# Substitutions at the interface of an antibody Fv and a bacterial nucleotidyltransferase domain

The target is a bacterial nucleotidyltransferase domain-containing protein: MDQAAAINLARQYKSCVQRLIEDAELIMFGSFAKGSFTDDSDIDIAIIVAEMQGDYFDIVPKLWELRGEIDSRIEPVMIEKNFDPSGFLAEVERTGIRI

The starting binder is an antibody Fv: VH: QVQLQQSGPELVKPGASVKISCKASGYTFTIYAMNWVKQRPGQGLEWIGRILPSSGDTNYSEKFKGKATLTADKSSSTAYMHLSSLTSVDSAVYFCARGKGPRPNGQALDYWGQGTSVTVSS VL: DILLTQSPAILSVSPGERVSLSCRASQSVSSYLHWYQQRTNGSPRPLIKYAKNLASGIPSRFSGSGSGTDFTLNINSVESEDIADYFCQQSYSTPLTFGAGTKLELK

Predicted starting complex, target first:
Amino acid sequence: MDQAAAINLARQYKSCVQRLIEDAELIMFGSFAKGSFTDDSDIDIAIIVAEMQGDYFDIVPKLWELRGEIDSRIEPVMIEKNFDPSGFLAEVERTGIRI
Amino acid sequence: QVQLQQSGPELVKPGASVKISCKASGYTFTIYAMNWVKQRPGQGLEWIGRILPSSGDTNYSEKFKGKATLTADKSSSTAYMHLSSLTSVDSAVYFCARGKGPRPNGQALDYWGQGTSVTVSS
Amino acid sequence: DILLTQSPAILSVSPGERVSLSCRASQSVSSYLHWYQQRTNGSPRPLIKYAKNLASGIPSRFSGSGSGTDFTLNINSVESEDIADYFCQQSYSTPLTFGAGTKLELK
Repeated sequence: MDQAAAINLARQYKSCVQRLIEDAELIMFGSFAKGSFTDDSDIDIAIIVAEMQGDYFDIVPKLWELRGEIDSRIEPVMIEKNFDPSGFLAEVERTGIRI
Repeated sequence: QVQLQQSGPELVKPGASVKISCKASGYTFTIYAMNWVKQRPGQGLEWIGRILPSSGDTNYSEKFKGKATLTADKSSSTAYMHLSSLTSVDSAVYFCARGKGPRPNGQALDYWGQGTSVTVSS
Repeated sequence: DILLTQSPAILSVSPGERVSLSCRASQSVSSYLHWYQQRTNGSPRPLIKYAKNLASGIPSRFSGSGSGTDFTLNINSVESEDIADYFCQQSYSTPLTFGAGTKLELK
């Protein structure tokens, strides 16, 4: 699978995610975004939200279930826009491909 | 290609200290949390704590406060765990394990090092 | 701390059998429950993430179910390479905790 195929799967996944999180922003990152992928690579997708509270905390397991509608190589991670002590969001925005 | 390579086995006397290393490769070291886990023979796994290498921020299990100190060197992509005042209950295999996200909870541990055996001889 | 109780402690089976391993949490962990396989002298390897989701590279004979407090790992046709210890782990709250494990062995 090449980068173009991964982007297409990420777009399909975004459509599914928007049923749960209407204003979600998605960025594909990791090896598929950098072009360093192999046959064993996951499709890493950041789902960016303003904050993770209450119902959003319960949504993360559902994001994992939704990948089953698209491709099991999809690895979602939810990132809070206003709580990024590791610099994860900044790095993903710098190196990723917005979906 | 993600790989966590830990330092070799340690045989030490009671009261000594050890420092275990975990060298990361195949990913951006600074954005992923590094967790540490203890496994004694016949016992379950125990979470020690985690560090965010980008900031040096740490969270510890209460049981390991004062026993373990976590650090990271961004330039060498290496995480470290220092264990102090060792006794026989500290004899175990210690793993580093990668997690994603800024919180100490919410993520699976997706890649693990090979483990470092620490033996405290009486 | 959230206690995870795994049962049975040891499970002996013949190749080709279907097995179920139980993990019970002392309080709800929602679906923040993960399963790991550990072979003798090996490191834990992720099998199932978030109760139900097969990790990368894991054969489809493995599956997971449950939410809240009661979780199950299934192997629908055991193979000799599946001989290992199996651990559940919750990530709902700190400290992260693990079950004591189920040892799977062949008869």

Binder residues carry H: or L: for the heavy or light chain, and target residues have no prefix. Numbering is sequential along each chain and follows no antibody scheme.

The site mixes exposed nonpolar side chains with acidic ones. The light chain covers a helical stretch bearing F57, V60, P61 and W64. The heavy chain meets loop residues P85 and S86 and helical F88 and E91, while its CDR-H3 reaches D44 and E80. All structures here are computed, and the binding outcomes are predicted from them rather than measured. Each design is built from, and compared with, the best so far, called the reference.

## 1. L:S30K

By the model's reckoning, the L:S30K variant is a stronger binder than the starting Fv. The CDR-L1 serine only grazes D58, whereas lysine forms a salt bridge with it and lies against F57. Its long hydrocarbon stem and charged tip probably suit this pairing of a ring and an acid. The design becomes the reference.

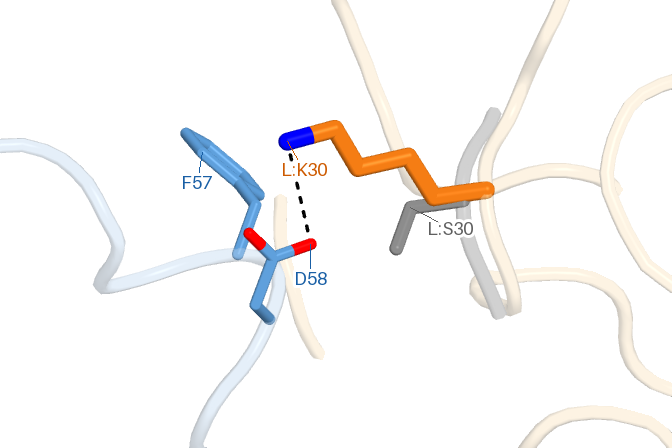
L:S30K beside F57 and D58, with the old side chain gray, the new one orange and target residues blue. Here and below, any dashes link polar atoms that lie close in one sampled model; the text counts only contacts that most of the models share.

## 2. H:R103L and L:S31I

Combining H:R103L with L:S31I seems to diminish predicted affinity sharply. Leucine in CDR-H3 keeps the arginine's contact with Y56 but loses its salt bridge to E80, while isoleucine in CDR-L1 meets P61 as serine does. Packing against S86, V77 and V60 also lapses elsewhere. The missing charge is a plausible cause, though neither substitution is isolated, and both are dropped.

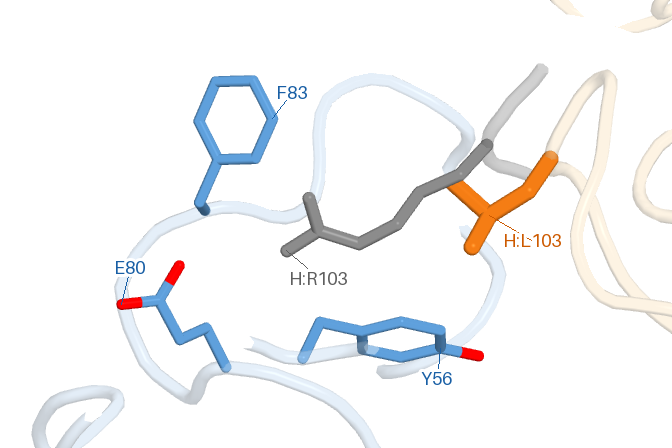
H:R103L beside Y56, E80 and F83.

## 3. H:S54N and H:P102G

With H:S54N and H:P102G on the binder, predicted binding is up against the reference. In CDR-H2, asparagine only skims S86 and G87, where serine rests against S86. In CDR-H3, the proline's faint contacts with S86 and F88 give way to equally faint glycine contacts with Y56, V77 and M78. Alongside, H:R103 gains a backbone hydrogen bond to Y56 and H:P104 meets P85, suggesting that a more flexible loop settles better. Despite some lost packing at S86 and P61, both substitutions are carried forward.

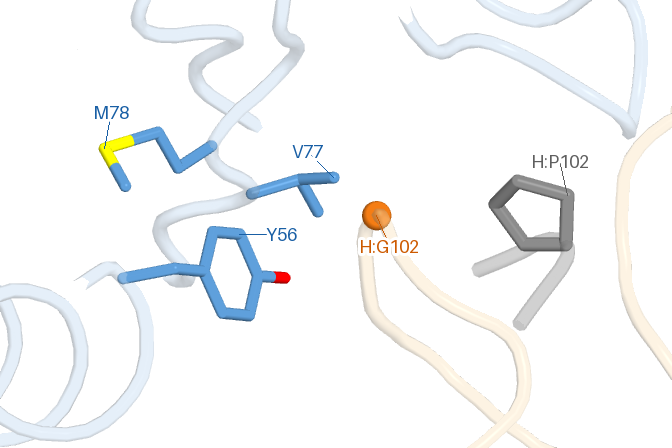
H:P102G near Y56, V77 and M78, with the old binder laid onto the new pose.

## 4. H:R103F and L:K49G

In our computational screen, H:R103F with L:K49G is predicted to weaken binding greatly. Phenylalanine merely brushes Y56, giving up the arginine's E80 salt bridge, backbone hydrogen bond and F83 contact. Glycine removes the framework lysine's hold on W64 and its salt bridge to E75. Either loss could matter, and neither substitution is kept.

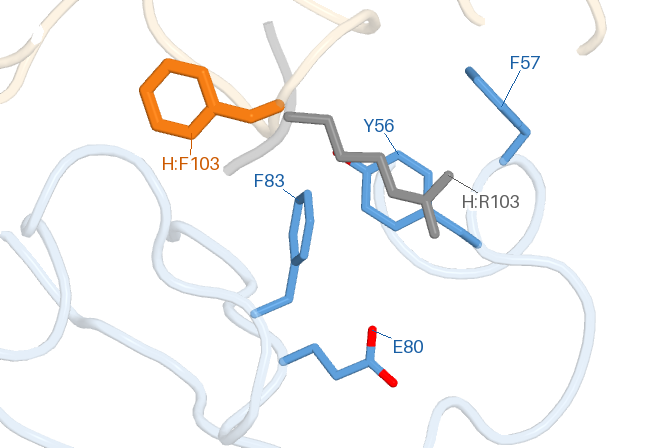
H:R103F beside Y56, F57, E80 and F83.

## 5. H:R103Y

Under the H:R103Y variant, interaction with the target is expected to be disfavoured. Tyrosine still lies against Y56 and F83, but the E80 salt bridge and the backbone hydrogen bond to Y56 disappear, as does packing elsewhere against P85. Bulk apparently cannot replace arginine's polar interactions, a reading that also fits the leucine and phenylalanine designs. Arginine stays.

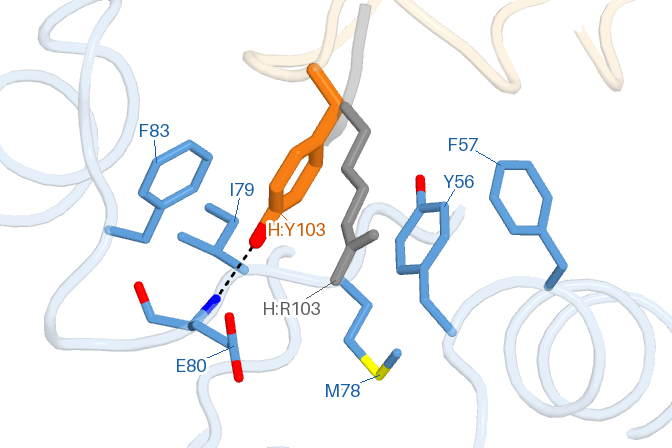
H:R103Y among Y56, F57, M78, I79, E80 and F83.

## 6. L:Y32F and L:N53D

By the model's reckoning, the variant with L:Y32F and L:N53D is a far weaker binder than the reference. Phenylalanine in CDR-L1 loses the tyrosine's hydrogen bond to the F57 backbone, but keeps contact with F57 and P61 and adds Y56 and V60. Aspartate in CDR-L2 sits against W64 like asparagine, now placing a charge by the ring. Heavy-chain hydrogen bonds to E91 and Y56 also vanish. The pair is discarded.

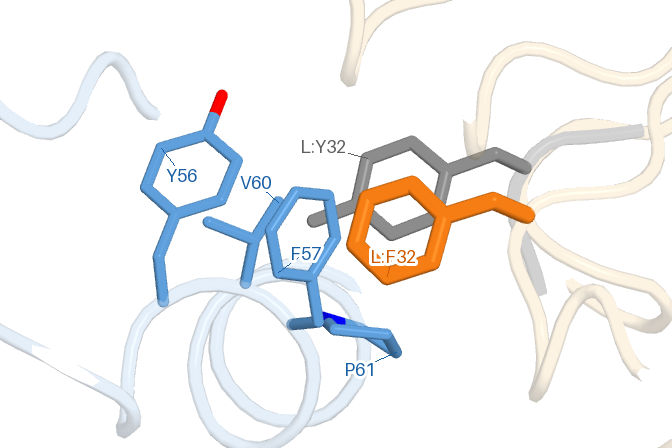
L:Y32F beside Y56, F57, V60 and P61.

## 7. L:Y32F

Alone, L:Y32F seems to leave predicted affinity intact. It again trades a hydrogen bond for broader nonpolar contact, and the same heavy-chain bonds vanish. This implicates L:N53D, alone or in combination, in the preceding drop, perhaps because a carboxylate is costly to desolvate against W64. The reference retains tyrosine.

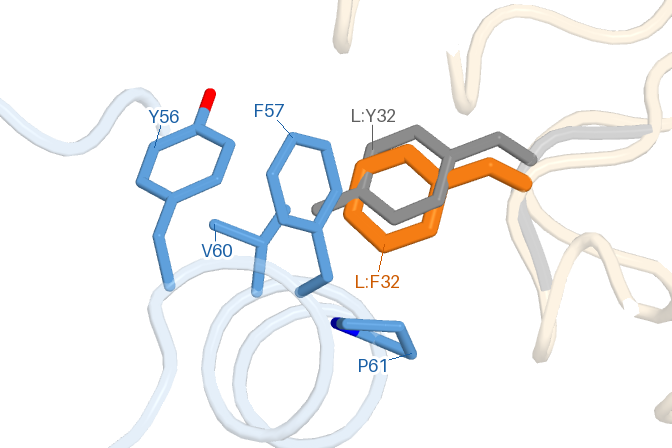
The single substitution L:Y32F with Y56, F57, V60 and P61.

## 8. L:N53Y

With L:N53Y on the binder, predicted binding is down against the reference. Tyrosine preserves the W64 contact, reaches R67 and hydrogen-bonds to the E65 backbone. However, L:K49 loses W64, H:R103 loses its backbone bond to Y56, and H:P104 leaves P85. The larger ring may gain local contacts at the expense of the overall fit, and it is not kept.

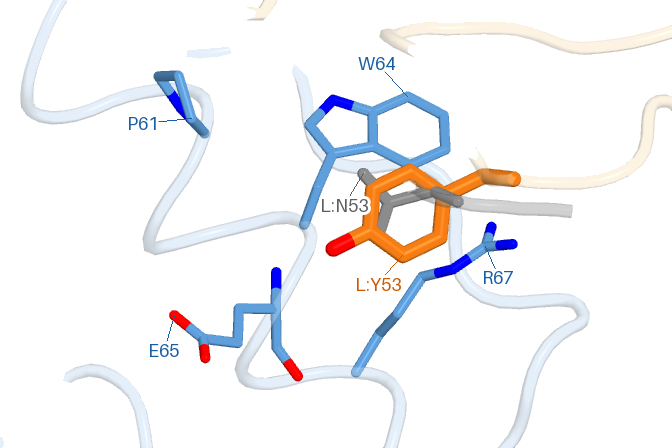
L:N53Y beside P61, W64, E65 and R67.

## 9. H:G101S

In our computational screen, H:G101S is predicted to leave binding essentially unchanged. This CDR-H3 position makes only marginal contact, with V77 as glycine and Y56 as serine. Gains elsewhere at S86 and P61 may offset losses at Y56 and P85. The reference stands.

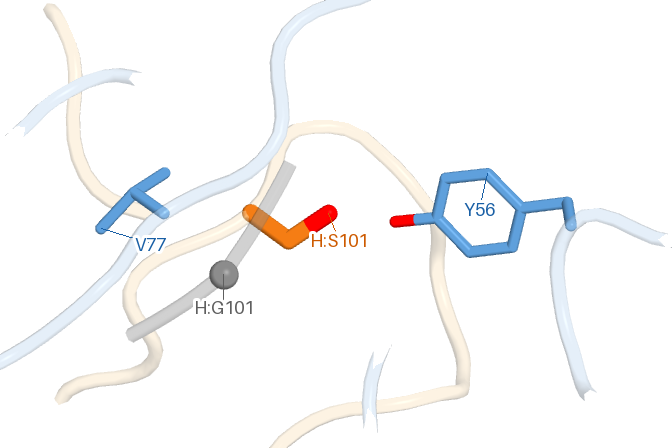
H:G101S near Y56 and V77.

## 10. H:G106M and L:S31R

Under the variant with H:G106M and L:S31R, interaction with the target is expected to be largely unaffected. Methionine in CDR-H3 lies against Y56 and F57, where glycine scarcely reaches F57, and arginine keeps the P61 contact while adding a salt bridge to E65. Neighbouring H:N105 loses F57, but the contacts do not fully explain the lack of benefit. Neither substitution is adopted.

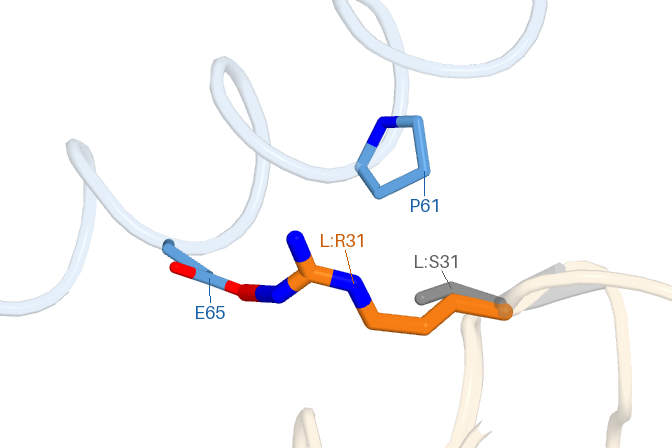
L:S31R beside P61 and E65.

## 11. H:N54S and L:Y32F

By the model's reckoning, the variant with H:N54S and L:Y32F is about as good a binder as the reference. Serine skims S86 and G87 as asparagine does, and phenylalanine repeats its earlier trade. Since L:Y32F alone is neutral, H:N54 probably adds little, which points to H:P102G as the likelier source of the gain in design 3. The reference is unchanged.

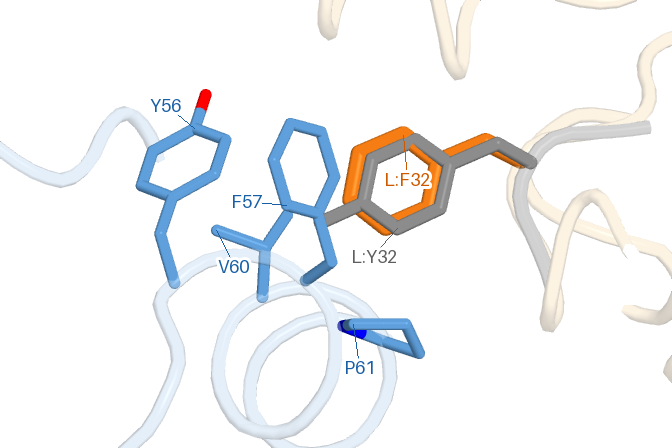
L:Y32F with Y56, F57, V60 and P61.

## 12. H:Y32G and H:S55E

Pairing H:Y32G with H:S55E seems to enhance predicted affinity. Glycine in CDR-H1 gives up the tyrosine's contact with F88 and has no stable partner, while glutamate in CDR-H2, like serine, only grazes P85. H:K100 now lies against F88 and loses a salt bridge to E75. Removing the ring may make room for CDR-H3, although the two effects are not separated. Both substitutions enter the reference.

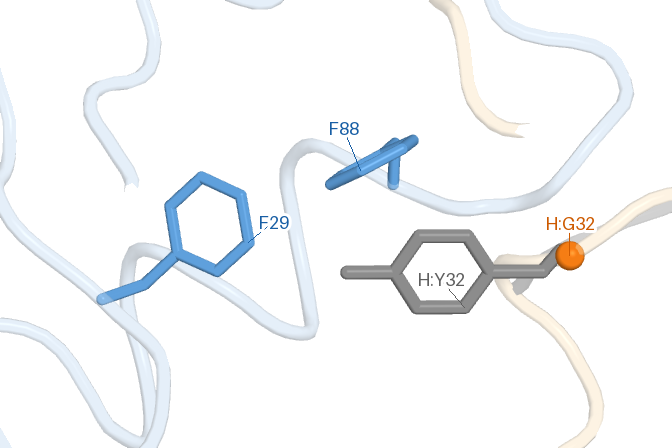
H:Y32G near F29 and F88.

## 13. H:P104T and L:N53G

With H:P104T and L:N53G on the binder, predicted binding is far down against the reference. Threonine loses the proline's packing with F83 and P85, and glycine leaves W64, retaining only a glancing contact with R67. H:K100 also loses F88, and H:R103 its backbone bond to Y56. Each substitution removes contact with an aromatic ring, so either may contribute, and both are rejected.

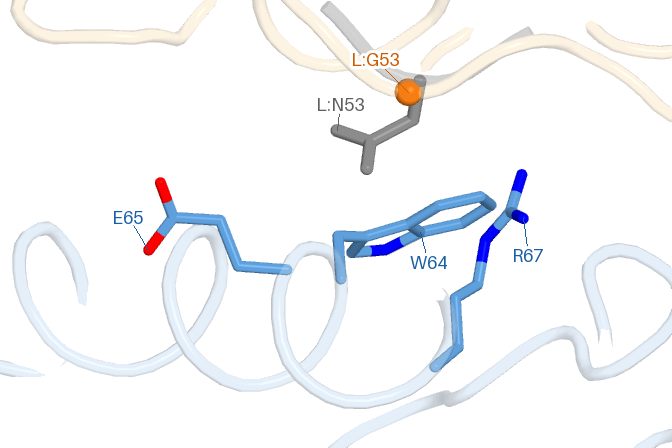
L:N53G beside W64, E65 and R67.

## 14. H:E55S and H:G102P

In our computational screen, the reversions H:E55S and H:G102P are predicted to weaken binding greatly. Serine rests against S86, where glutamate grazes P85. Proline meets F88, which H:K100 no longer does, and the glycine's main-chain hydrogen bond with the M78 backbone is lost. Proline's rigidity and missing amide hydrogen plausibly prevent pairing with that strand, consistent with design 3, although H:E55S may contribute. The reference stands.

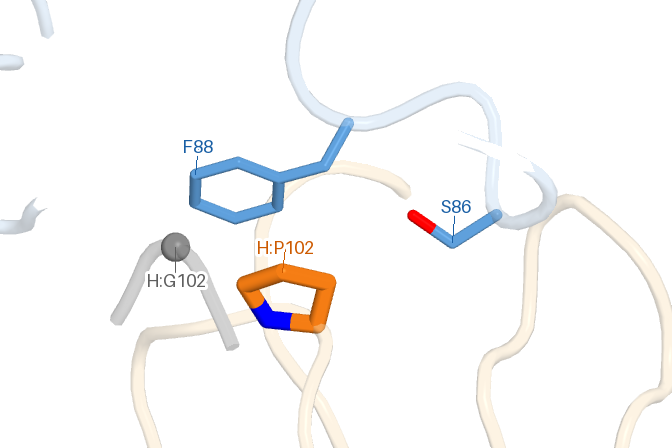
H:G102P near S86 and F88, with the old binder laid onto the new pose.

## 15. H:N54S and L:K30S

Under the variant with H:N54S and L:K30S, interaction with the target is expected to be disfavoured. Either residue at H:54 contacts S86. Serine at L:30, however, forfeits the lysine's salt bridges to D55 and D58 and hardly reaches F57. Read with designs 1 and 11, the loss most likely comes from removing lysine. Neither reversion is kept.

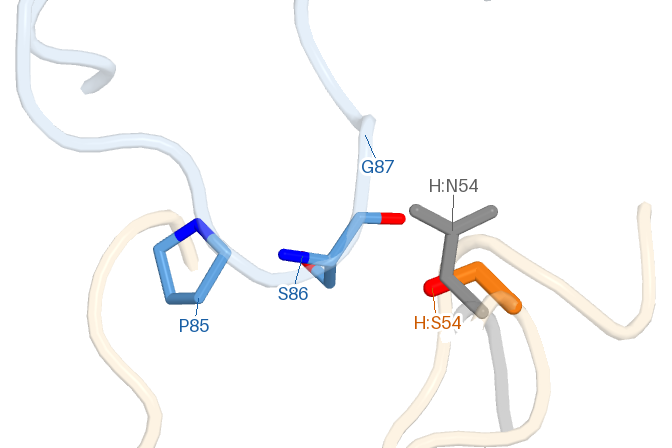
H:N54S beside P85, S86 and G87.

## The resulting binder

Design 12 is the best overall, carrying H:Y32G, H:S54N, H:S55E, H:P102G and L:S30K. It is predicted to bind far better than the starting Fv, through a confidently modelled interface.

Its sequence is: VH: QVQLQQSGPELVKPGASVKISCKASGYTFTIGAMNWVKQRPGQGLEWIGRILPNEGDTNYSEKFKGKATLTADKSSSTAYMHLSSLTSVDSAVYFCARGKGGRPNGQALDYWGQGTSVTVSS VL: DILLTQSPAILSVSPGERVSLSCRASQSVKSYLHWYQQRTNGSPRPLIKYAKNLASGIPSRFSGSGSGTDFTLNINSVESEDIADYFCQQSYSTPLTFGAGTKLELK

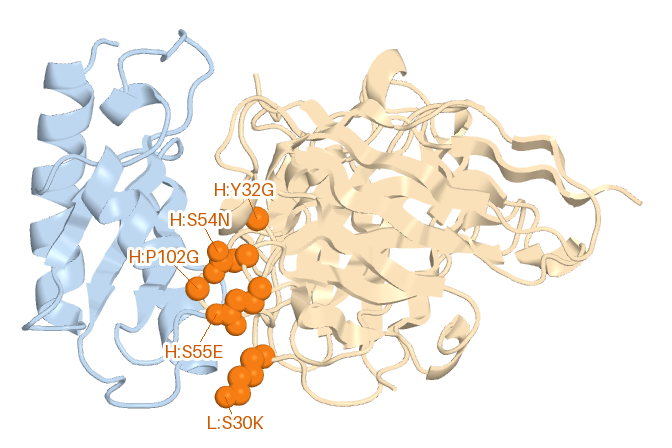
The whole final complex, with the target pale blue, the binder pale orange and side chains that differ from the start as orange spheres.

## What the target wants from a binder

The predictions favour long, positively charged side chains where target acids adjoin aromatic rings. The clearest cases are lysine at L:30, by D55, D58 and F57, and arginine at H:103, by E80, Y56 and F83. L:K49 and H:K100 follow the same pattern, though neither is tested alone. A new salt bridge is no guarantee, as the design containing L:S31R shows.

On evidence from paired substitutions, the predictions also favour glycine at H:102 against the M78 backbone, proline at H:104 against F83 and P85, and glycine at H:32 together with glutamate at H:55. Beside W64, they prefer the modest, neutral asparagine at L:53. Either tyrosine or phenylalanine serves at L:32, and H:54 and H:101 tolerate serine.

They argue against uncharged replacements at H:103, proline at H:102, serine at L:30, and aspartate, tyrosine or glycine at L:53. Added local contact appears to be of little value when it disturbs the fit of CDR-H3.